Q: The target is the cyanophage baseplate Pam3 plug gp18 domain-containing protein from Peptoniphilus, or possibly one domain of it: MKFINIDKNQIPYEFEIVLDNSTFQFELNYNSVGDFFTVSLKKDHVKIIDNYKVVYNVELFENLKHLGVPKVVIKPFDTTGTANKADYENMNEDVFLYVLDT

The starting binder is a nanobody, numbered sequentially along its chain: QVKLQESGGGLVQPGESLTLSCAVSVRISDDLDIGWYRQAPGKQREMVASILGEEIKMYLDSVKGRFTVSRDNTKNTVKLQMNSLKPEDTAIYYCNASELEDNKPKEYWGQGTQVTVSS

Structure prediction before any mutation:
Amino acid sequence: MKFINIDKNQIPYEFEIVLDNSTFQFELNYNSVGDFFTVSLKKDHVKIIDNYKVVYNVELFENLKHLGVPKVVIKPFDTTGTANKADYENMNEDVFLYVLDT
Amino acid sequence: QVKLQESGGGLVQPGESLTLSCAVSVRISDDLDIGWYRQAPGKQREMVASILGEEIKMYLDSVKGRFTVSRDNTKNTVKLQMNSLKPEDTAIYYCNASELEDNKPKEYWGQGTQVTVSS
């Protein structure tokens, strides 16, 4: 399984995915009040999603597919089944942003 | 076991270009994520560019438009074309590969190649 290998010590962490002649820019941020990560998304330098909450075992942008998001499935989960949330402590330790092809 | 060997580092002037190459000891499958990381003195290692599944290329925002990652499956190599180099690009550049082994991510690292952009 493919995964996005983030560095949670470099937040905000920015990267882009080039897919189907479009450039998708991701910005990973952390909300210390609620202990969760967010992702903002630009398509071809235009922000289309702002601070989408990263939720355990929920596909990124699952409810926003109509906004022209990249045609990949990115989902945070723990393959060992031990974790049940995505937080600062377990992100990139037990919980990873897996990339699943469709 | 995946082995990685970097080449192409050196000393250049601002605005010049370099091409880094990473030789991969195994066939590059769609499940093998291959990328470039860099570490400048006193900073943590950061992802610069990577290739996931031929069509998914990831770039650090600060290098976008200047750096291009590509793979050559016939030569089992991944290349980083670095154009318009700046002093802030000075770092040790590492090739990294990652795959899933026994349901856990496993990473492989090269030994690194120094890139120095003089002022």

A: All structures and outcomes here are computed predictions, with no experimental measurement behind them.

Q: Binder Gly53, in CDR2, just grazes target Lys2. What does Gly53→Pro do?

A: The calculation strongly disfavors it and finds no reliable binding arrangement. Proline restricts the backbone, so it may forbid a turn that glycine allows.

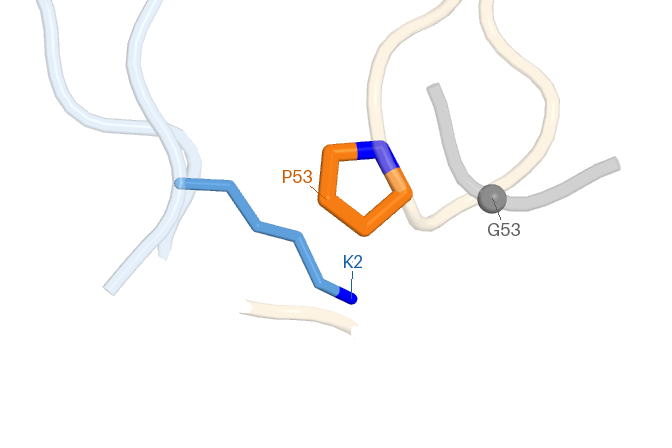
Gly53→Pro near target Lys2, with the old side chain in gray, the new one in orange and target residues in blue. These views use one predicted model apiece and draw its polar contacts as dashes; some don't hold up in repeat predictions, and the text doesn't count them.

Q: The binder's neighboring Leu52 rests against target Lys2. How does Leu52→Asn fare?

A: Predicted affinity is much lower, again without a dependable pose. Lysine has a long hydrocarbon stem, which leucine probably covers better than a polar amide can.

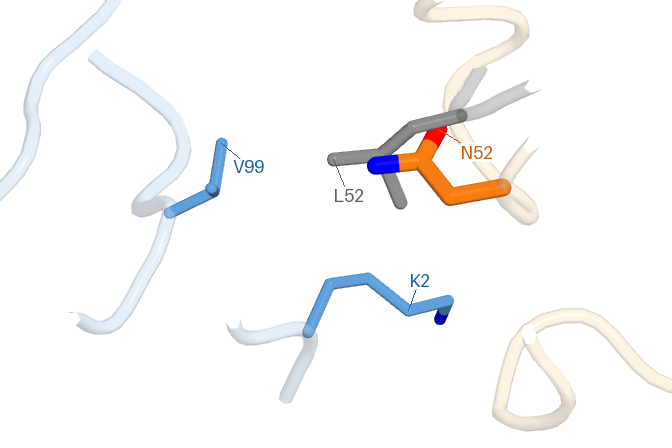
Leu52→Asn with target Lys2 and Val99.

Q: In CDR1, Asp33 lightly touches target Phe3. In CDR2, Tyr59 pairs its backbone with target Glu16 and leans on Val18. What about Asp33→Tyr + Tyr59→Phe?

A: The modelled interface is about as good as before, so the parent sequence stays. Tyr33 meets target Asn5, while Phe59 only brushes target Glu14. Binder Glu55 gains a salt bridge to target Lys2, but binder Pro105 leaves target Phe3. Gains and losses may cancel.

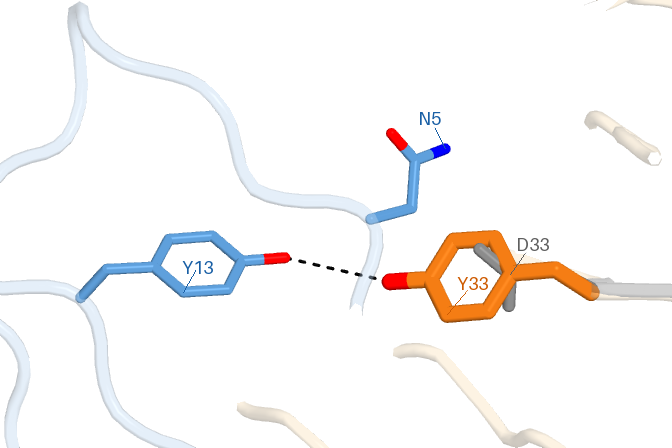
Asp33→Tyr with target Asn5 and Tyr13, the old binder laid onto the new pose.

Q: CDR2's Lys57 forms a backbone-to-backbone hydrogen bond with target Val18. What happens with Lys57→Tyr?

A: Predicted affinity is higher, and this variant becomes the parent sequence. The backbone bond persists, binder Asp30 gains a salt bridge to target Lys2, and binder Asp61 pairs its backbone with target Glu14. Tyrosine suits extended strands, so it may steady the stretch running alongside the target's strand.

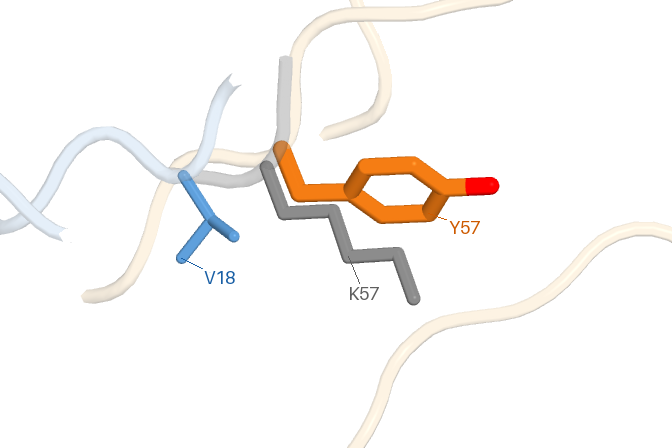
Lys57→Tyr with target Val18.

Q: In that stretch, Tyr59 still holds target Glu16 and Val18. And Tyr59→Arg?

A: The modelled interface deteriorates sharply, leaving no trustworthy pose. Nearby acidic target residues might seem to invite arginine, but a ring probably matters more here, since the variant containing phenylalanine was tolerated.

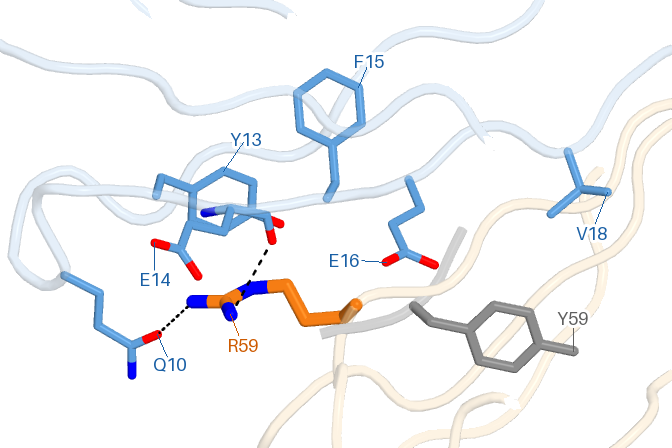
Tyr59→Arg with target Gln10, Tyr13, Glu14, Phe15, Glu16 and Val18.

Q: Returning to binder Leu52, against target Lys2, what does Leu52→Ile do?

A: Predicted affinity is essentially unchanged, and leucine stays. Isoleucine contacts target Lys2 and Ile4, while binder Asp30 loses its salt bridge. Set beside the asparagine result, this suggests the position needs a hydrophobic side chain, with some freedom in branching.

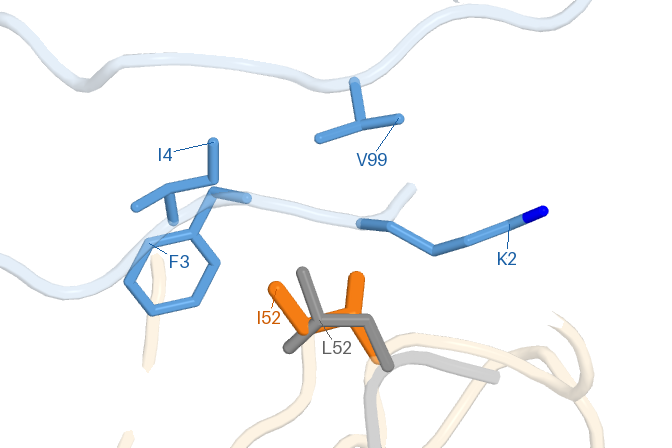
Leu52→Ile with target Lys2, Phe3, Ile4 and Val99.

Q: CDR2's Glu55 sits near target Asp20, a like charge. How does Glu55→Asp compare?

A: It is favored by the calculation and carried forward. Asp55 remains near target Asp20, so that repulsion has not obviously eased. Binder Lys64 gains a hydrogen bond to target Gln25, and binder Asp30 loses its salt bridge. These contacts do not clearly explain the gain.

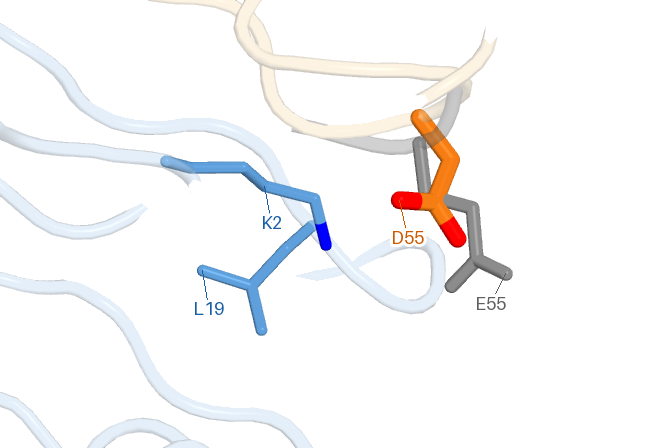
Glu55→Asp with target Lys2 and Leu19.

Q: Binder Asp33 now hydrogen-bonds to the backbone of target Phe3. What follows from Asp33→Arg?

A: Predicted affinity is lower, so aspartate stays. Arginine lies against target Asn5 instead. Binder Leu100 gains aromatic contacts, but binder Asp61 and Lys64 lose their bonds to target Glu14 and Gln25. A long, positive side chain near target Lys2 may shift the binder unfavorably.

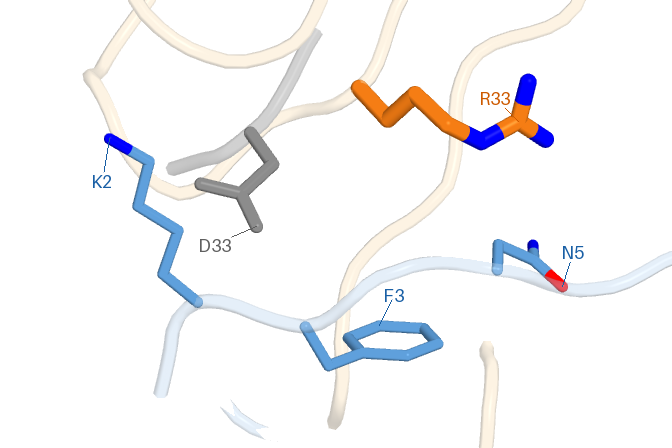
Asp33→Arg with target Lys2, Phe3 and Asn5.

Q: Binder Asp33 bonds to target Phe3, and binder Leu52 contacts target Lys2. In CDR3, Leu100 touches target Met1, and Asn103 has a backbone hydrogen bond with target Thr79. What about Asp33→Asn + Leu52→Ile + Leu100→Ile + Asn103→Gly?

A: The modelled interface improves greatly, giving a new parent sequence. Asn33 keeps the bond and also presses against target Phe3. Ile52 spans target Lys2, Phe3 and Ile4, while Ile100 nestles against target Phe3, Phe96 and Tyr98. Gly103 makes only glancing contacts. Binder Asp31 and Ser98 gain hydrogen bonds to target Met1 and Asn5, respectively, though binder Pro105 leaves target Phe3.

Better burial of the target's aromatic patch is a plausible reason. No single substitution can take the credit, and Leu52→Ile alone was neutral earlier.

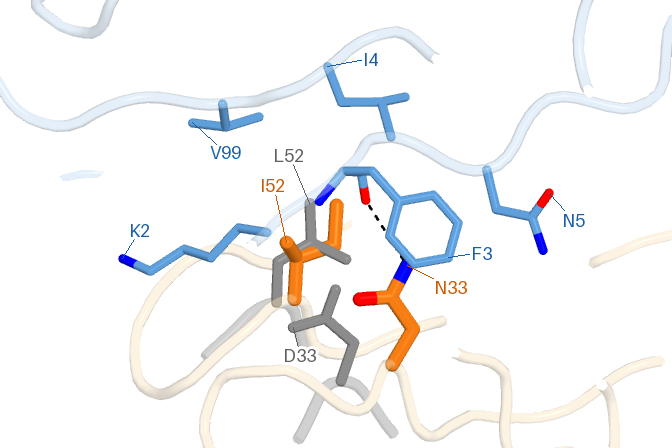
Leu52→Ile and Asp33→Asn with target Lys2, Phe3, Ile4, Asn5 and Val99.

Q: Binder Gly53 still only skims target Lys2. What does Gly53→Gln give?

A: A large drop in predicted affinity. Glutamine reaches target Val99, but binder Asn33 and Ile52 lose their packing against target Phe3. Ile52 also trades its packing with target Lys2 for a backbone bond. As with proline, the loop may need glycine's small size or backbone freedom.

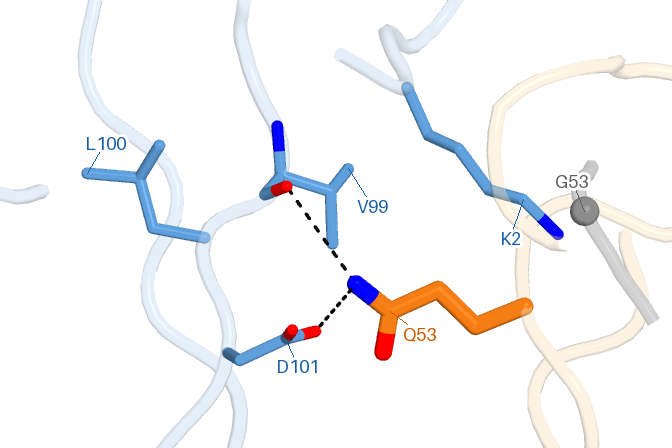
Gly53→Gln with target Lys2, Val99, Leu100 and Asp101.

Q: Binder Asp31 bonds to the backbone of target Met1, Ile52 covers target Lys2 through Ile4, Ile100 meets the aromatic patch, and Lys104 forms a salt bridge with target Asp94. How does Asp31→Asn + Ile52→Tyr + Ile100→Leu + Lys104→Phe fare?

A: This variant is heavily disfavored by the calculation. Asn31 loses the hydrogen bond, Tyr52 misses target Ile4, and Phe104 finds no lasting partner. Binder Asn33 also lets go of target Phe3. Leu100 keeps the aromatic contacts, so lost polar links or crowding by tyrosine seem likelier causes, though their effects cannot be separated.

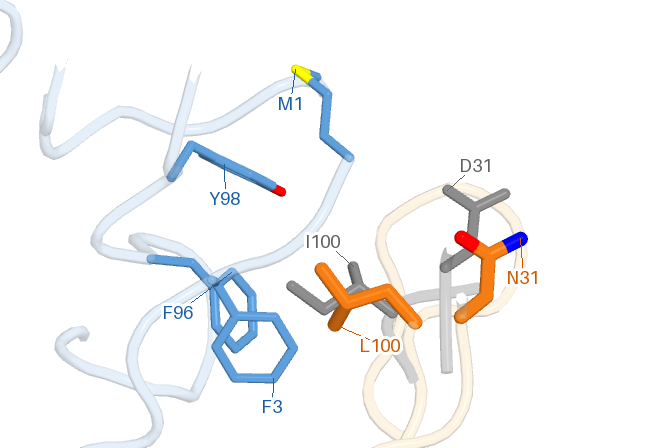
Ile100→Leu and Asp31→Asn with target Met1, Phe3, Phe96 and Tyr98.

Q: CDR2's Ile56 loosely borders target Lys2, Ile17, Val18, Leu19 and Val99, while Tyr57 pairs with target Val18. What about Ile56→Val + Tyr57→Ser?

A: Predicted affinity is far lower. Val56 settles against target Ile17 and Leu19, and Ser57 keeps the backbone bond. However, binder Tyr59 loses its packing with target Val18, and binder Ile52 with target Phe3. The smaller side chains may support CDR2 less well.

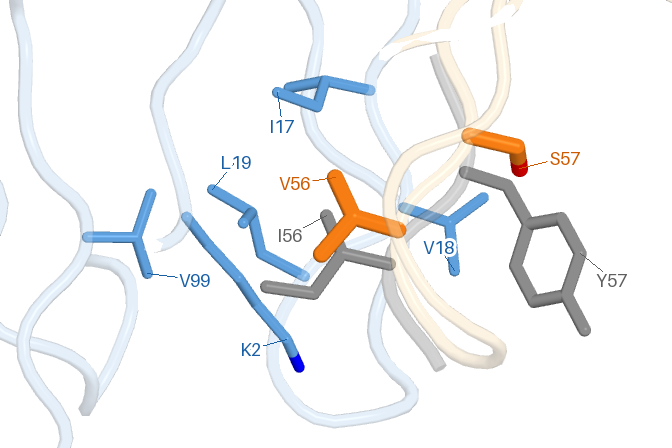
Ile56→Val and Tyr57→Ser with target Lys2, Ile17, Val18, Leu19 and Val99.

Q: Binder Asp55 now forms a salt bridge with target Lys2, which binder Gly53 grazes. What happens with Gly53→Leu + Asp55→Ser?

A: The modelled interface deteriorates badly. Leu53 contacts target Lys2 and Val99, but Ser55 cannot replace the salt bridge. Binder Asp31 loses its bond to target Met1, and binder Asn33 its packing with target Phe3. This fits a need for glycine at 53, although the lost charge could also contribute.

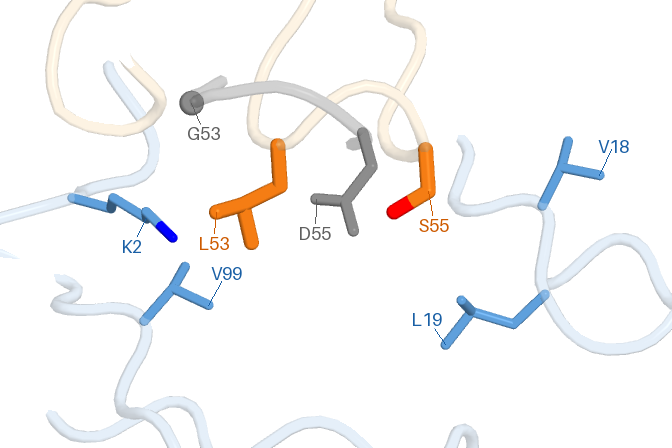
Asp55→Ser and Gly53→Leu with target Lys2, Val18, Leu19 and Val99.

Q: In CDR3, Pro105 lies against target Glu93 and Phe96, and Glu107 faintly contacts target Asn5. And Pro105→Leu + Glu107→Asn?

A: Predicted affinity is higher, and both substitutions join the parent sequence. Leu105 contacts target Phe3 and Phe96, while Asn107 stays marginal. Leucine's longer reach across the aromatic patch is a plausible explanation, but removing glutamate's charge may help too.

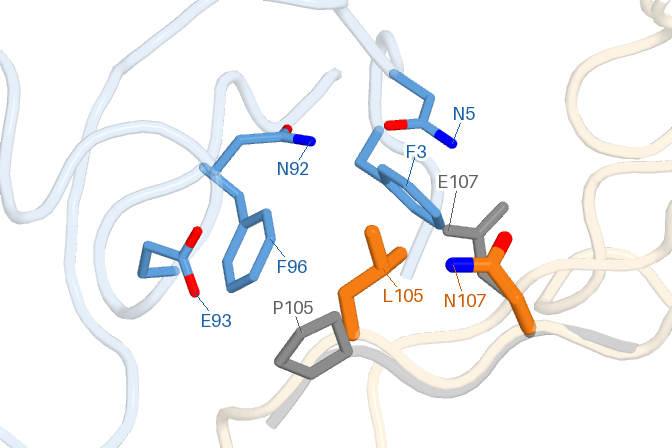
Pro105→Leu and Glu107→Asn with target Phe3, Asn5, Asn92, Glu93 and Phe96.

Q: Binder Asn33 both bonds to and rests against target Phe3, and binder Tyr57 pairs with target Val18. What does Asn33→Leu + Tyr57→Asp do?

A: The calculation disfavors it by a wide margin. Leu33 still touches target Phe3, but its side chain cannot hydrogen-bond. Asp57 keeps the backbone pairing, while binder Lys64 exchanges its bond to target Gln25 for a salt bridge with Glu16. The lost bond at 33 may be responsible, as may aspartate, a poor strand former, beside an acidic target strand.

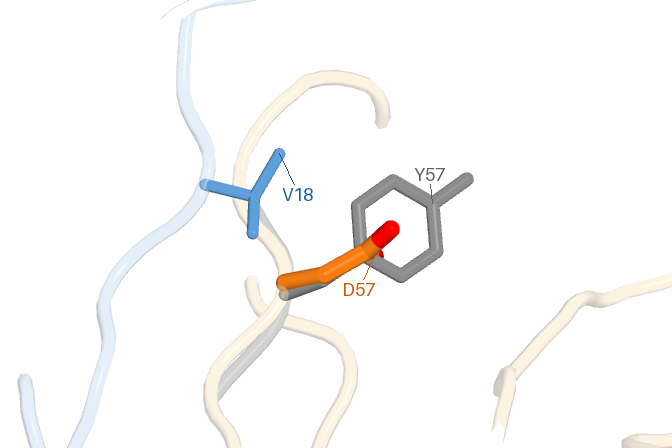
Tyr57→Asp with target Val18.

Q: CDR3's Glu99 has only slight contact with target Phe3. How does Glu99→Leu fare?

A: Predicted affinity hardly moves, so glutamate stays. Leucine is just as peripheral, and binder Asp30 picks up contact with target Lys2. A hydrophobic side chain probably adds little where it is not buried against the target.

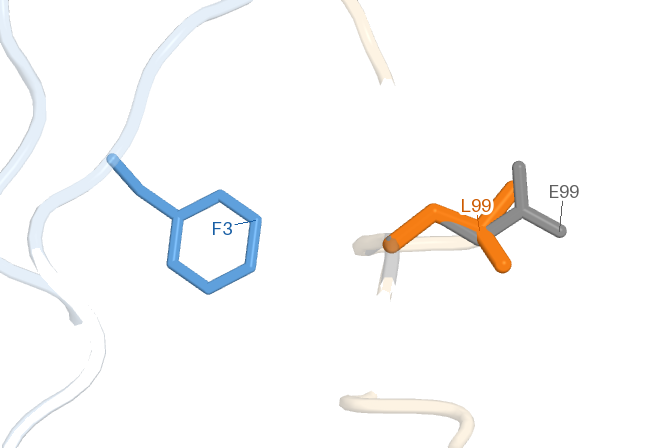
Glu99→Leu with target Phe3.

Q: Which design is best overall?

A: The one carrying Asp33→Asn + Leu52→Ile + Glu55→Asp + Lys57→Tyr + Leu100→Ile + Asn103→Gly + Pro105→Leu + Glu107→Asn. Its interface is confidently modelled, and its predicted affinity is much higher than the starting binder's.

Its sequence is: QVKLQESGGGLVQPGESLTLSCAVSVRISDDLNIGWYRQAPGKQREMVASIIGEDIYMYLDSVKGRFTVSRDNTKNTVKLQMNSLKPEDTAIYYCNASEIEDGKLKNYWGQGTQVTVSS

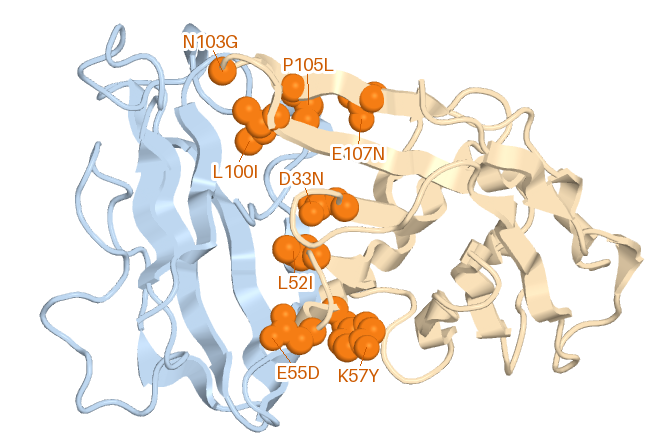
The whole final complex, with the target pale blue, the binder pale orange and the side chains that differ from the start as orange spheres.

Q: What does this target want from a binder?

A: The predictions favor hydrophobic cover for target Phe3, Phe96 and Tyr98, supplied by binder Ile100 and Leu105. They also favor a medium-sized aliphatic residue at binder position 52, against target Lys2 through Ile4, with glycine beside it at 53.

Along the target strand from Glu14 to Val18, they favor backbone pairing through binder positions 57, 59 and 61. Aromatic residues suit 57 and 59, and binder Met58 sits between them against target Ile4, Phe15 and Ile17.

The best model also has polar anchors, though their individual worth is less certain. Binder Asp31 and Asn33 bond to the backbone of target Met1 and Phe3, and binder Tyr37 and Ser98 to target Asn5. Binder Asp55 and Lys104 form salt bridges with target Lys2 and Asp94, respectively.

The calculations argue against replacing binder Gly53, putting asparagine at 52, or putting arginine at 33 or 59. Combinations that place serine or aspartate at 57, or strip away the polar anchors, are also disfavored, even when they create new contacts.